The site on this DUF1330 domain-containing protein poses a problem of mixed chemistry. On a mostly helical surface, valine, leucine and phenylalanine side chains lie among aspartates and glutamines, so a binder has to cover nonpolar groups while leaving the polar ones with partners or access to water.

The target sequence is: MKGYWLILGSDVKDAVAQDQYAALWKPIASRFQAKVRVLDASVVLREAHTTRRVVVVEFPSVALARACYDDAAYQDAIQFALVASHRELLIIEGDLA

The starting design is a helical minibinder of 80 residues: SAREEALELFDSLSDEELRRLYRRARKVAEDAGRERREELTEVFVEAARARGRSDMAGRMLAVEVLNSALAEYRARRAAQ

Backbone model:
């Protein structure tokens, strides 16, 4: 069983803020062994009410997925993500591979 | 908060420092390169550190200045 972030987001409205989020995310991803499995360009939308982007982040466990979100460094980084776009982030446990 | 510190950082910069930072931001806006934006962000982070402010204050101010320069650039291009 692994942990996942499922991120459903709008189009990016502030690319400068998005770049800040991306820069801060790099070392955080390493610390929590996070792997991005799906990026926006590989998603086909059908019944997407407000979703325009989908990101799936895989963690070795749901505990690490939860700890990553609650980490002080991520809580700094998310401030830029929330300026850059609207998104829903869900944490799920499973085996999606 | 990091936003309040960003405003304080802005207020602590001299007119000459602000002119130099905005000049660099305008050049980065014309270039549109991610790497150039990261380089400029580091300048703001170093300015924050030099004044005892958080890295986040520097990053937030960089976002505001770069977005202002981008808006100015887009307005000029639209008028041509």
């Amino acid at each position: 069983m692994k942990g996942y972030w499922l991120i459903l987001g709008s189009d990016v409205k502030d690319a400068v803020a998005q770049d800040q989020y991306a820069a801060l995310w790099k070392p955080i991803a390493s610390r929590f062994q996070a792997k991005v499995r799906v990026l926006d360009a590989s998603v086909v939308l059908r019944e997407a009410h407000t979703t325009r982007r989908v990101v799936v982040v895989e963690f070795p466990s749901v505990a690490l997925a939860r700890a990553c979100y609650d980490d002080a460094a991520y809580q700094d980084a998310i401030q830029f993500a929330l300026v850059a776009s609207h998104r829903e982030l869900l944490i799920i446990e499973g085996d999606l591979a | 908060s990091a936003r309040e510190e960003a405003l304080e950082l802005f207020d602590s910069l001299s007119d000459e420092e602000l002119r130099r930072l905005y000049r660099r931001a305008r050049k980065v806006a014309e270039d549109a390169g991610r790497e150039r934006r990261e380089e400029l962000t580091e300048v703001f982070v170093e300015a924050a550190r030099a004044r005892g402010r958080s890295d986040m204050a520097g990053r937030m101010l960089a976002v505001e200045v770069l977005n202002s320069a981008l808006a100015e650039y887009r307005a000029r291009r639209a008028a041509q």

Nothing here has been measured, and both the structures and the outcomes are computed. Each trial is made from, and compared with, the best design so far, called the incumbent.

## Trial 1: A32->P

The binder is altered by A32->P, and its predicted grip on the target tightens greatly. Neither residue makes a lasting target contact from this binder loop. Elsewhere, the backbone of binder A2 gains a hydrogen bond to target Q79, binder M56 reaches target L24, and binder M60 leaves target Q79. Proline restricts the backbone, so it may act by adjusting how the helices sit. The substitution is carried forward.

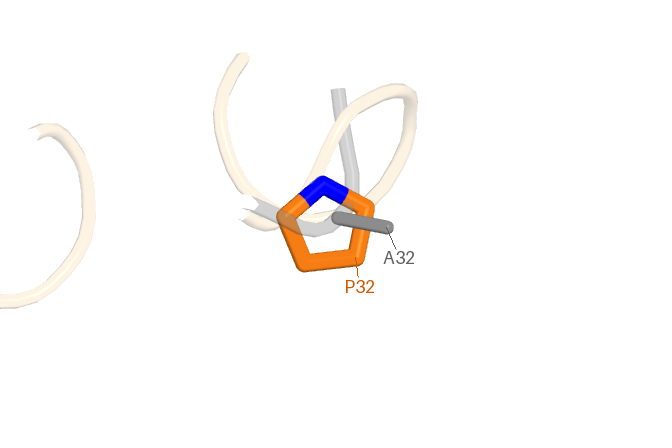
A32->P, with the old binder laid onto the new pose, the old side chain gray and the new one orange; target residues, blue in close-ups, are too distant to appear. In every panel, a dashed line is a polar contact in that particular model; a bond that most other predictions lack is treated as absent in the text.

## Trial 2: R37->N and V63->E

With R37->N and V63->E, the binder is expected to bind far less tightly. In the incumbent, R37 on helix 3 forms a salt bridge with target D19, and V63 on helix 4 rests against target V16, A17, Q20 and F80. The variant cannot be placed reliably on the target. Burying a carboxylate among nonpolar groups is a plausible cost, but the two effects cannot be separated.

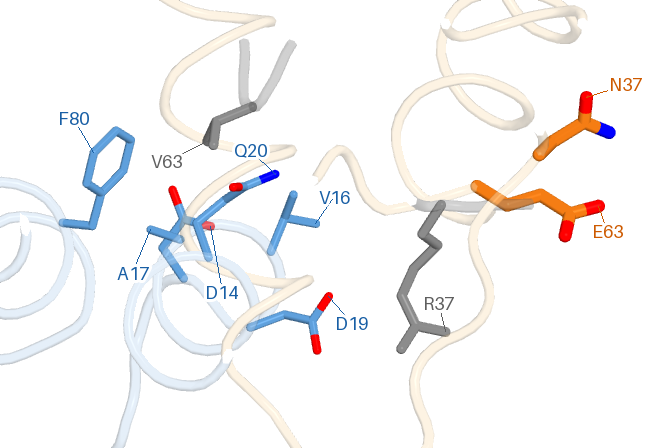
R37->N and V63->E, laid onto the earlier pose near target V16, A17, D19, Q20 and F80.

## Trial 3: M56->E

The predicted affinity of the M56->E variant, set against the incumbent, comes out far behind. The methionine on binder helix 4 lies across target L24, D76 and F80, whereas glutamate yields no dependable binding geometry. It probably both sacrifices nonpolar packing and repels the target aspartate.

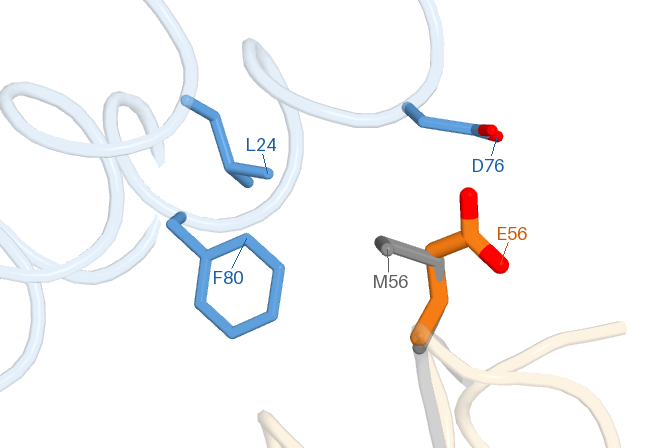
M56->E, laid onto the earlier pose beside target L24, D76 and F80.

## Trial 4: M60->F

As long as M60->F is included, the binder is predicted to underperform the incumbent by a wide margin. Binder M60, on helix 4, fits against target F80 and V83, and with phenylalanine the docking becomes uncertain. Both are hydrophobic, so the likely difficulty is that a rigid ring cannot follow the surface as a flexible chain does.

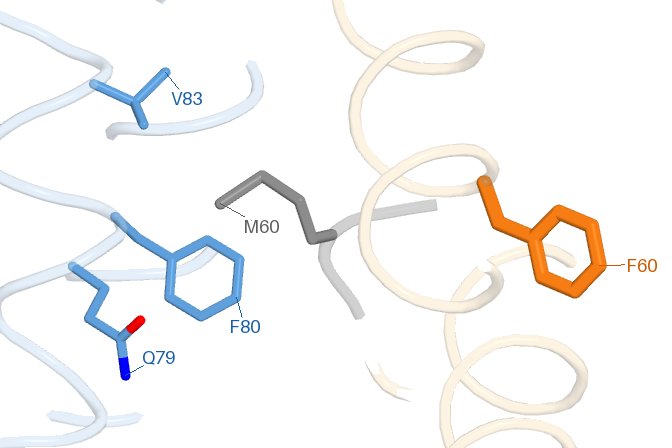
M60->F, laid onto the earlier pose beside target Q79, F80 and V83.

## Trial 5: D55->E

The binder is changed by D55->E, and what follows is an enhancement of predicted binding. Aspartate at this helix 4 position has no persistent target contact, while glutamate just grazes target L24. The extra methylene adds reach at the same charge, though so light a touch may not be the whole explanation. This variant becomes the incumbent.

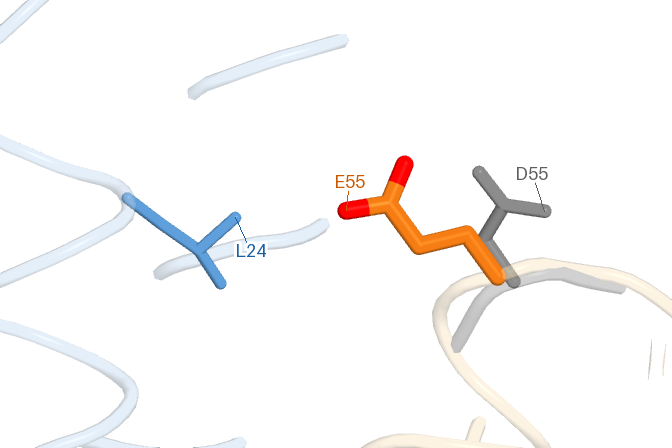
D55->E beside target L24.

## Trial 6: S68->R

Computed affinity after S68->R stands about level with that of the incumbent. Neither side chain engages the target from this spot on helix 4, which probably explains why added size and charge matter so little. Serine stays.

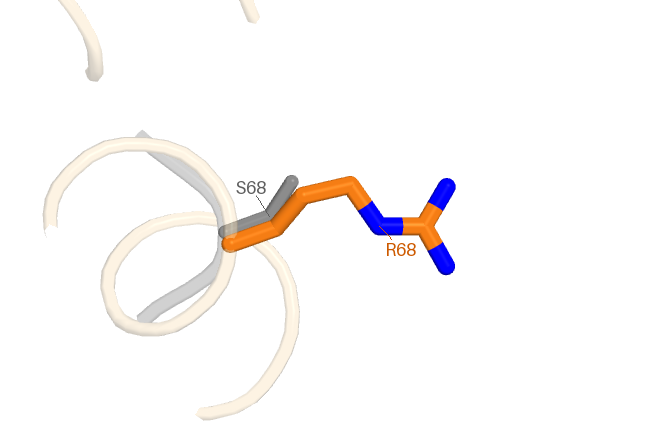
S68->R, with no target residue near enough to draw.

## Trial 7: L66->R

The binder is altered by L66->R, and its modelled grip loosens sharply. Leucine on binder helix 4 covers target V16, but the arginine variant has no trustworthy bound arrangement. A charged group that prefers water is presumably a poor cover for valine.

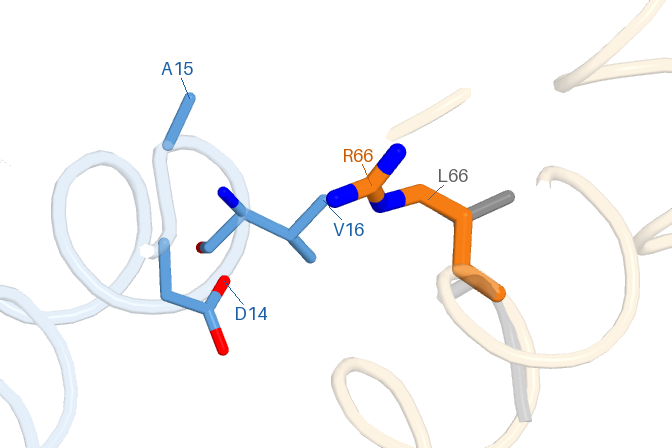
L66->R, laid onto the earlier pose near target D14, A15 and V16.

## Trial 8: V63->I

With V63->I, the binder is expected to bind much less tightly. Isoleucine meets target V16, A17, Q20 and F80 just as valine does, but binder N67, a helical turn away, loses its packing against target V16. The added carbon may disturb the local fit, although the contacts change little for so large a decline.

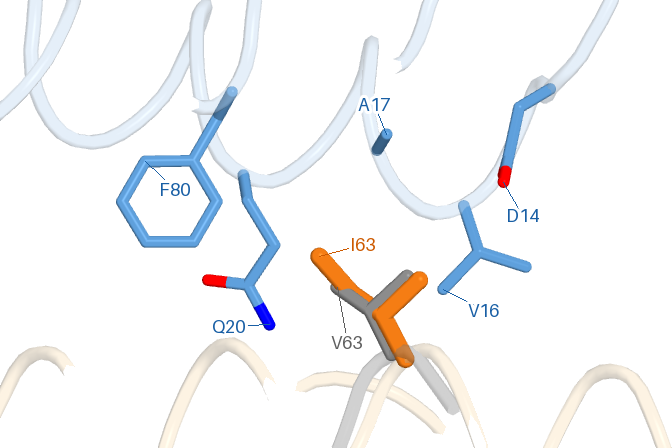
V63->I among target D14, V16, A17, Q20 and F80.

## Trial 9: R37->L and R77->Q

The predicted affinity of the variant with R37->L and R77->Q comes out ahead of the incumbent's. Binder position 37 trades its salt bridge with target D19 for packing against the same residue, and binder V63 loses contact with target Q20. Position 77, on binder helix 4, has no stable target contact before or after. An exposed salt bridge can be worth little because water competes for both charges, but neither substitution can be credited alone. Both are carried forward.

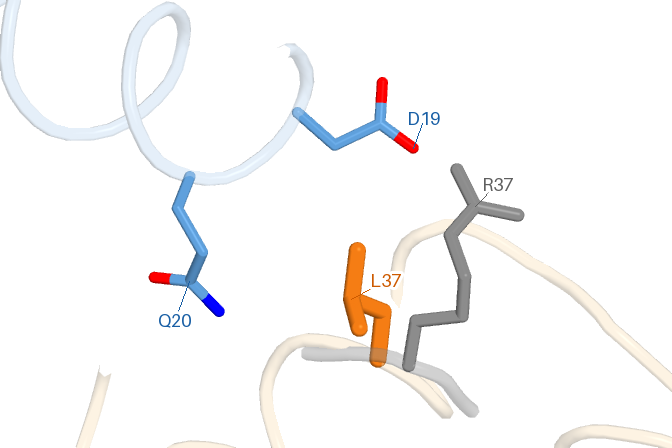
R37->L beside target D19 and Q20.

## Trial 10: R59->W

As long as it carries R59->W, the binder is predicted to fall far short of the incumbent. Binder R59, on helix 4, hydrogen-bonds to target Q20 and lies along target Q20, L24 and F80. The tryptophan variant finds no convincing placement. Arginine pairs an aliphatic stem with a polar tip, a reach that a bulky indole probably cannot reproduce.

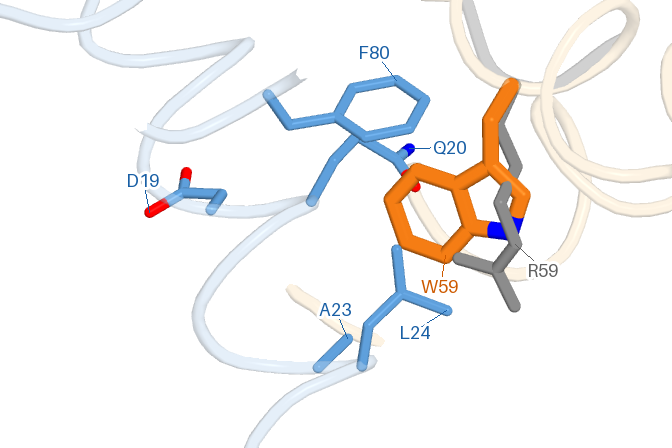
R59->W, laid onto the earlier pose near target Q20, A23, L24 and F80.

## Trial 11: A2->G

The binder is changed by A2->G, and the result is a large impairment of predicted binding. The backbone hydrogen bond from this helix 1 position to target Q79 survives, so the contacts do not explain the result. Glycine's flexibility may destabilize the start of the helix.

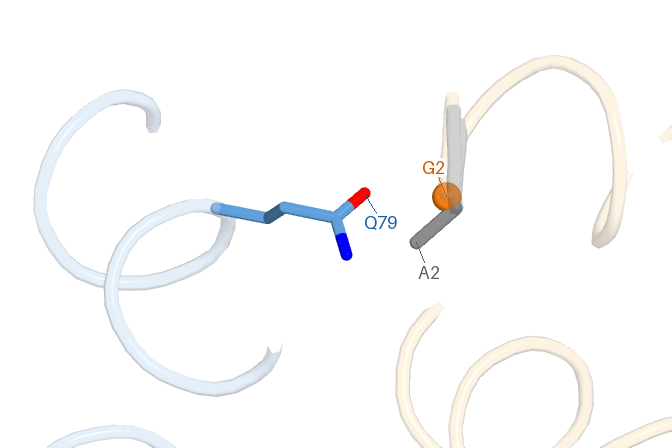
A2->G beside target Q79.

## Trial 12: A2->H and V63->M

Modelled affinity after A2->H and V63->M stands below that of the incumbent. Histidine gives up the backbone hydrogen bond to target Q79 and instead touches and hydrogen-bonds to target D76. Methionine keeps valine's contacts with target V16, A17 and F80. Binder R34 gains a salt bridge with target D19, while binder M60 loses target V83. The new polar contacts apparently do not repay the disturbance, and either substitution could be responsible.

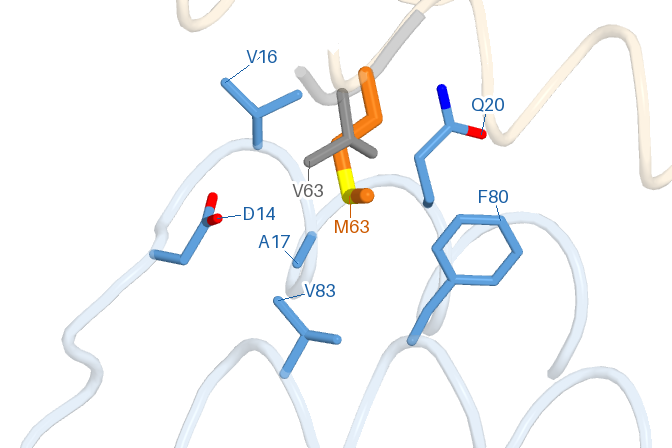
V63->M among target V16, A17, F80 and V83.

## Trial 13: E55->W

The binder is altered by E55->W, and its predicted hold on the target weakens greatly. Where glutamate only brushes target L24, tryptophan presses against target L24 and D76, and binder M56 loses its own contact with that leucine. The ring may be displacing a neighbour better suited to the spot.

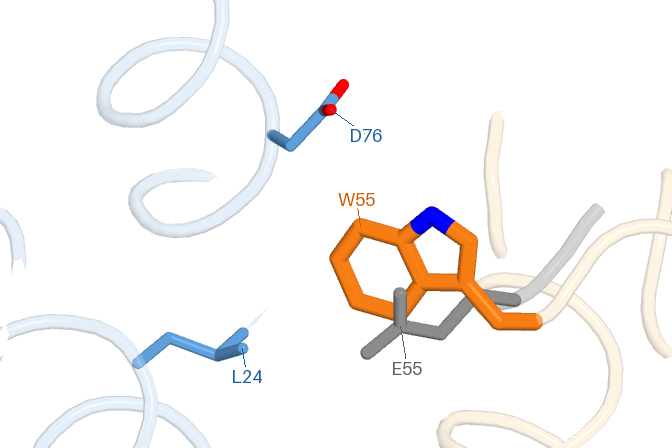
E55->W beside target L24 and D76.

## Trial 14: V63->W

With V63->W, the binder is expected to bind less tightly. Tryptophan retains target V16, A17 and F80, reaches target V83 and hydrogen-bonds to target D14. Binder R34 gains a salt bridge with target D19, and binder L37 reaches target V16. However, binder M60 shifts from target V83 to Q79, and binder A2 loses its hydrogen bond to that glutamine, suggesting that the interface rearranges at a cost. Bulk alone cannot explain this position, since the smaller isoleucine brings a steeper predicted drop.

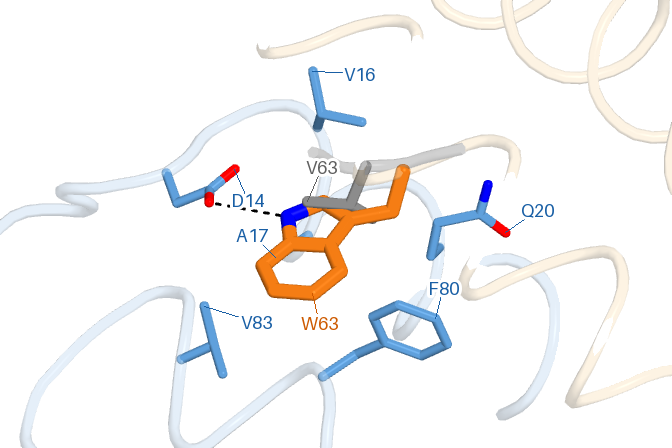
V63->W among target D14, V16, A17, F80 and V83.

## Trial 15: L70->I

The computed affinity of the L70->I variant, set against the incumbent, comes out about even. Both isomers only skim target V16 from binder helix 4, so branching seems to matter little at this edge. Leucine stays.

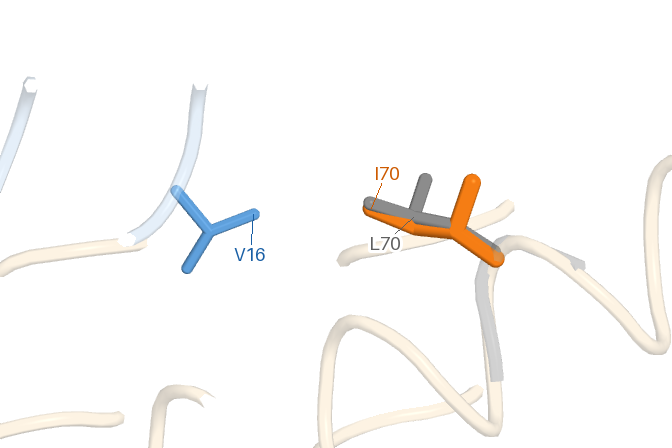
L70->I beside target V16.

## Trial 16: T41->L

As long as T41->L is included, the binder is predicted to trail the incumbent badly. Threonine on binder helix 3 hydrogen-bonds to target Q20, whereas leucine can only lean on it. Packing is also lost between binder L37 and target D19, and between binder R59 and target Q20. The target amide probably needs a small polar partner here.

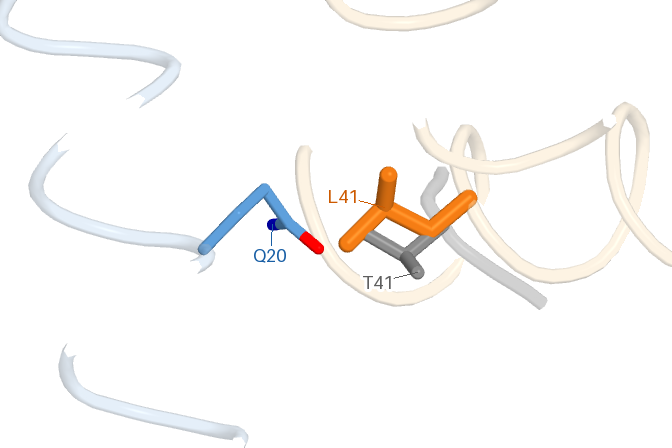
T41->L beside target Q20.

## Trial 17: L37->M and N67->H

The binder is changed by L37->M and N67->H, and what follows is a severe impairment of predicted binding. Methionine keeps target D19 and adds target V16. Histidine on helix 4, like asparagine, hydrogen-bonds to target D14 and touches target V16. Binder V63 exchanges target A17 for Q20, and binder M60 loses target V83. The pair may shift helix 4 out of its preferred fit, but the share of each substitution is unknown.

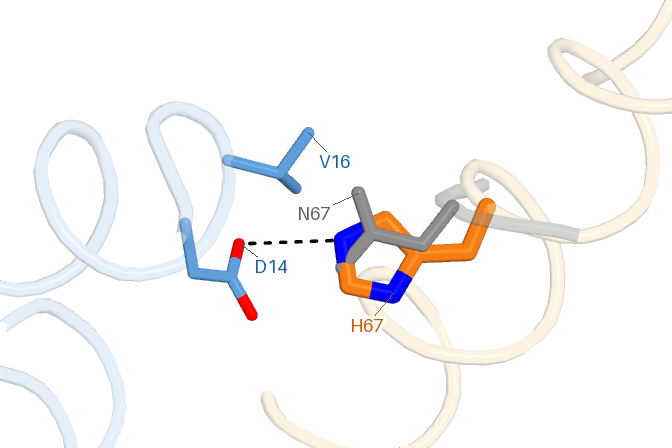
N67->H beside target D14 and V16.

## The resulting design

The best design overall is the trial 9 variant, which carries A32->P, R37->L, D55->E and R77->Q. Its interface is modelled with confidence, and it is predicted to bind far better than the start.

Its sequence is: SAREEALELFDSLSDEELRRLYRRARKVAEDPGRERLEELTEVFVEAARARGRSEMAGRMLAVEVLNSALAEYRARQAAQ

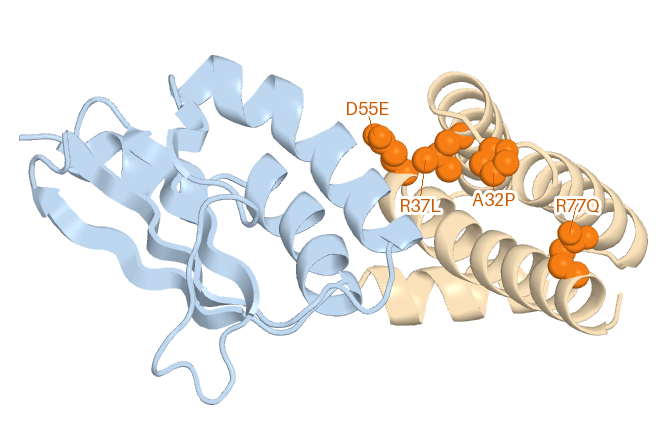
The whole final complex, with the target pale blue, the binder pale orange and the side chains that differ from the start as orange spheres.

## What the target wants

The predictions favor a nonpolar face on binder helix 4, with flexible M56 and M60 over the target's L24, F80 and V83 patch, compact V63 against target V16, A17 and F80, and L66 on target V16. They favor polar partners around that face: binder T41 and R59 for target Q20, binder N67 for target D14, and the backbone of binder A2 for target Q79. In the binder they also prefer proline at 32 and glutamate at 55, while leucine at 37 is supported only together with glutamine at 77.

They disfavor charge on the nonpolar face, aromatic rings at binder positions 55, 59, 60 and 63, glycine at 2 and leucine at 41. Even isoleucine for valine at 63 is costly, whereas the substitutions tried at peripheral positions 68 and 70 are tolerated. Extra contacts are no assurance of tighter predicted binding, especially when they displace those of neighbouring residues.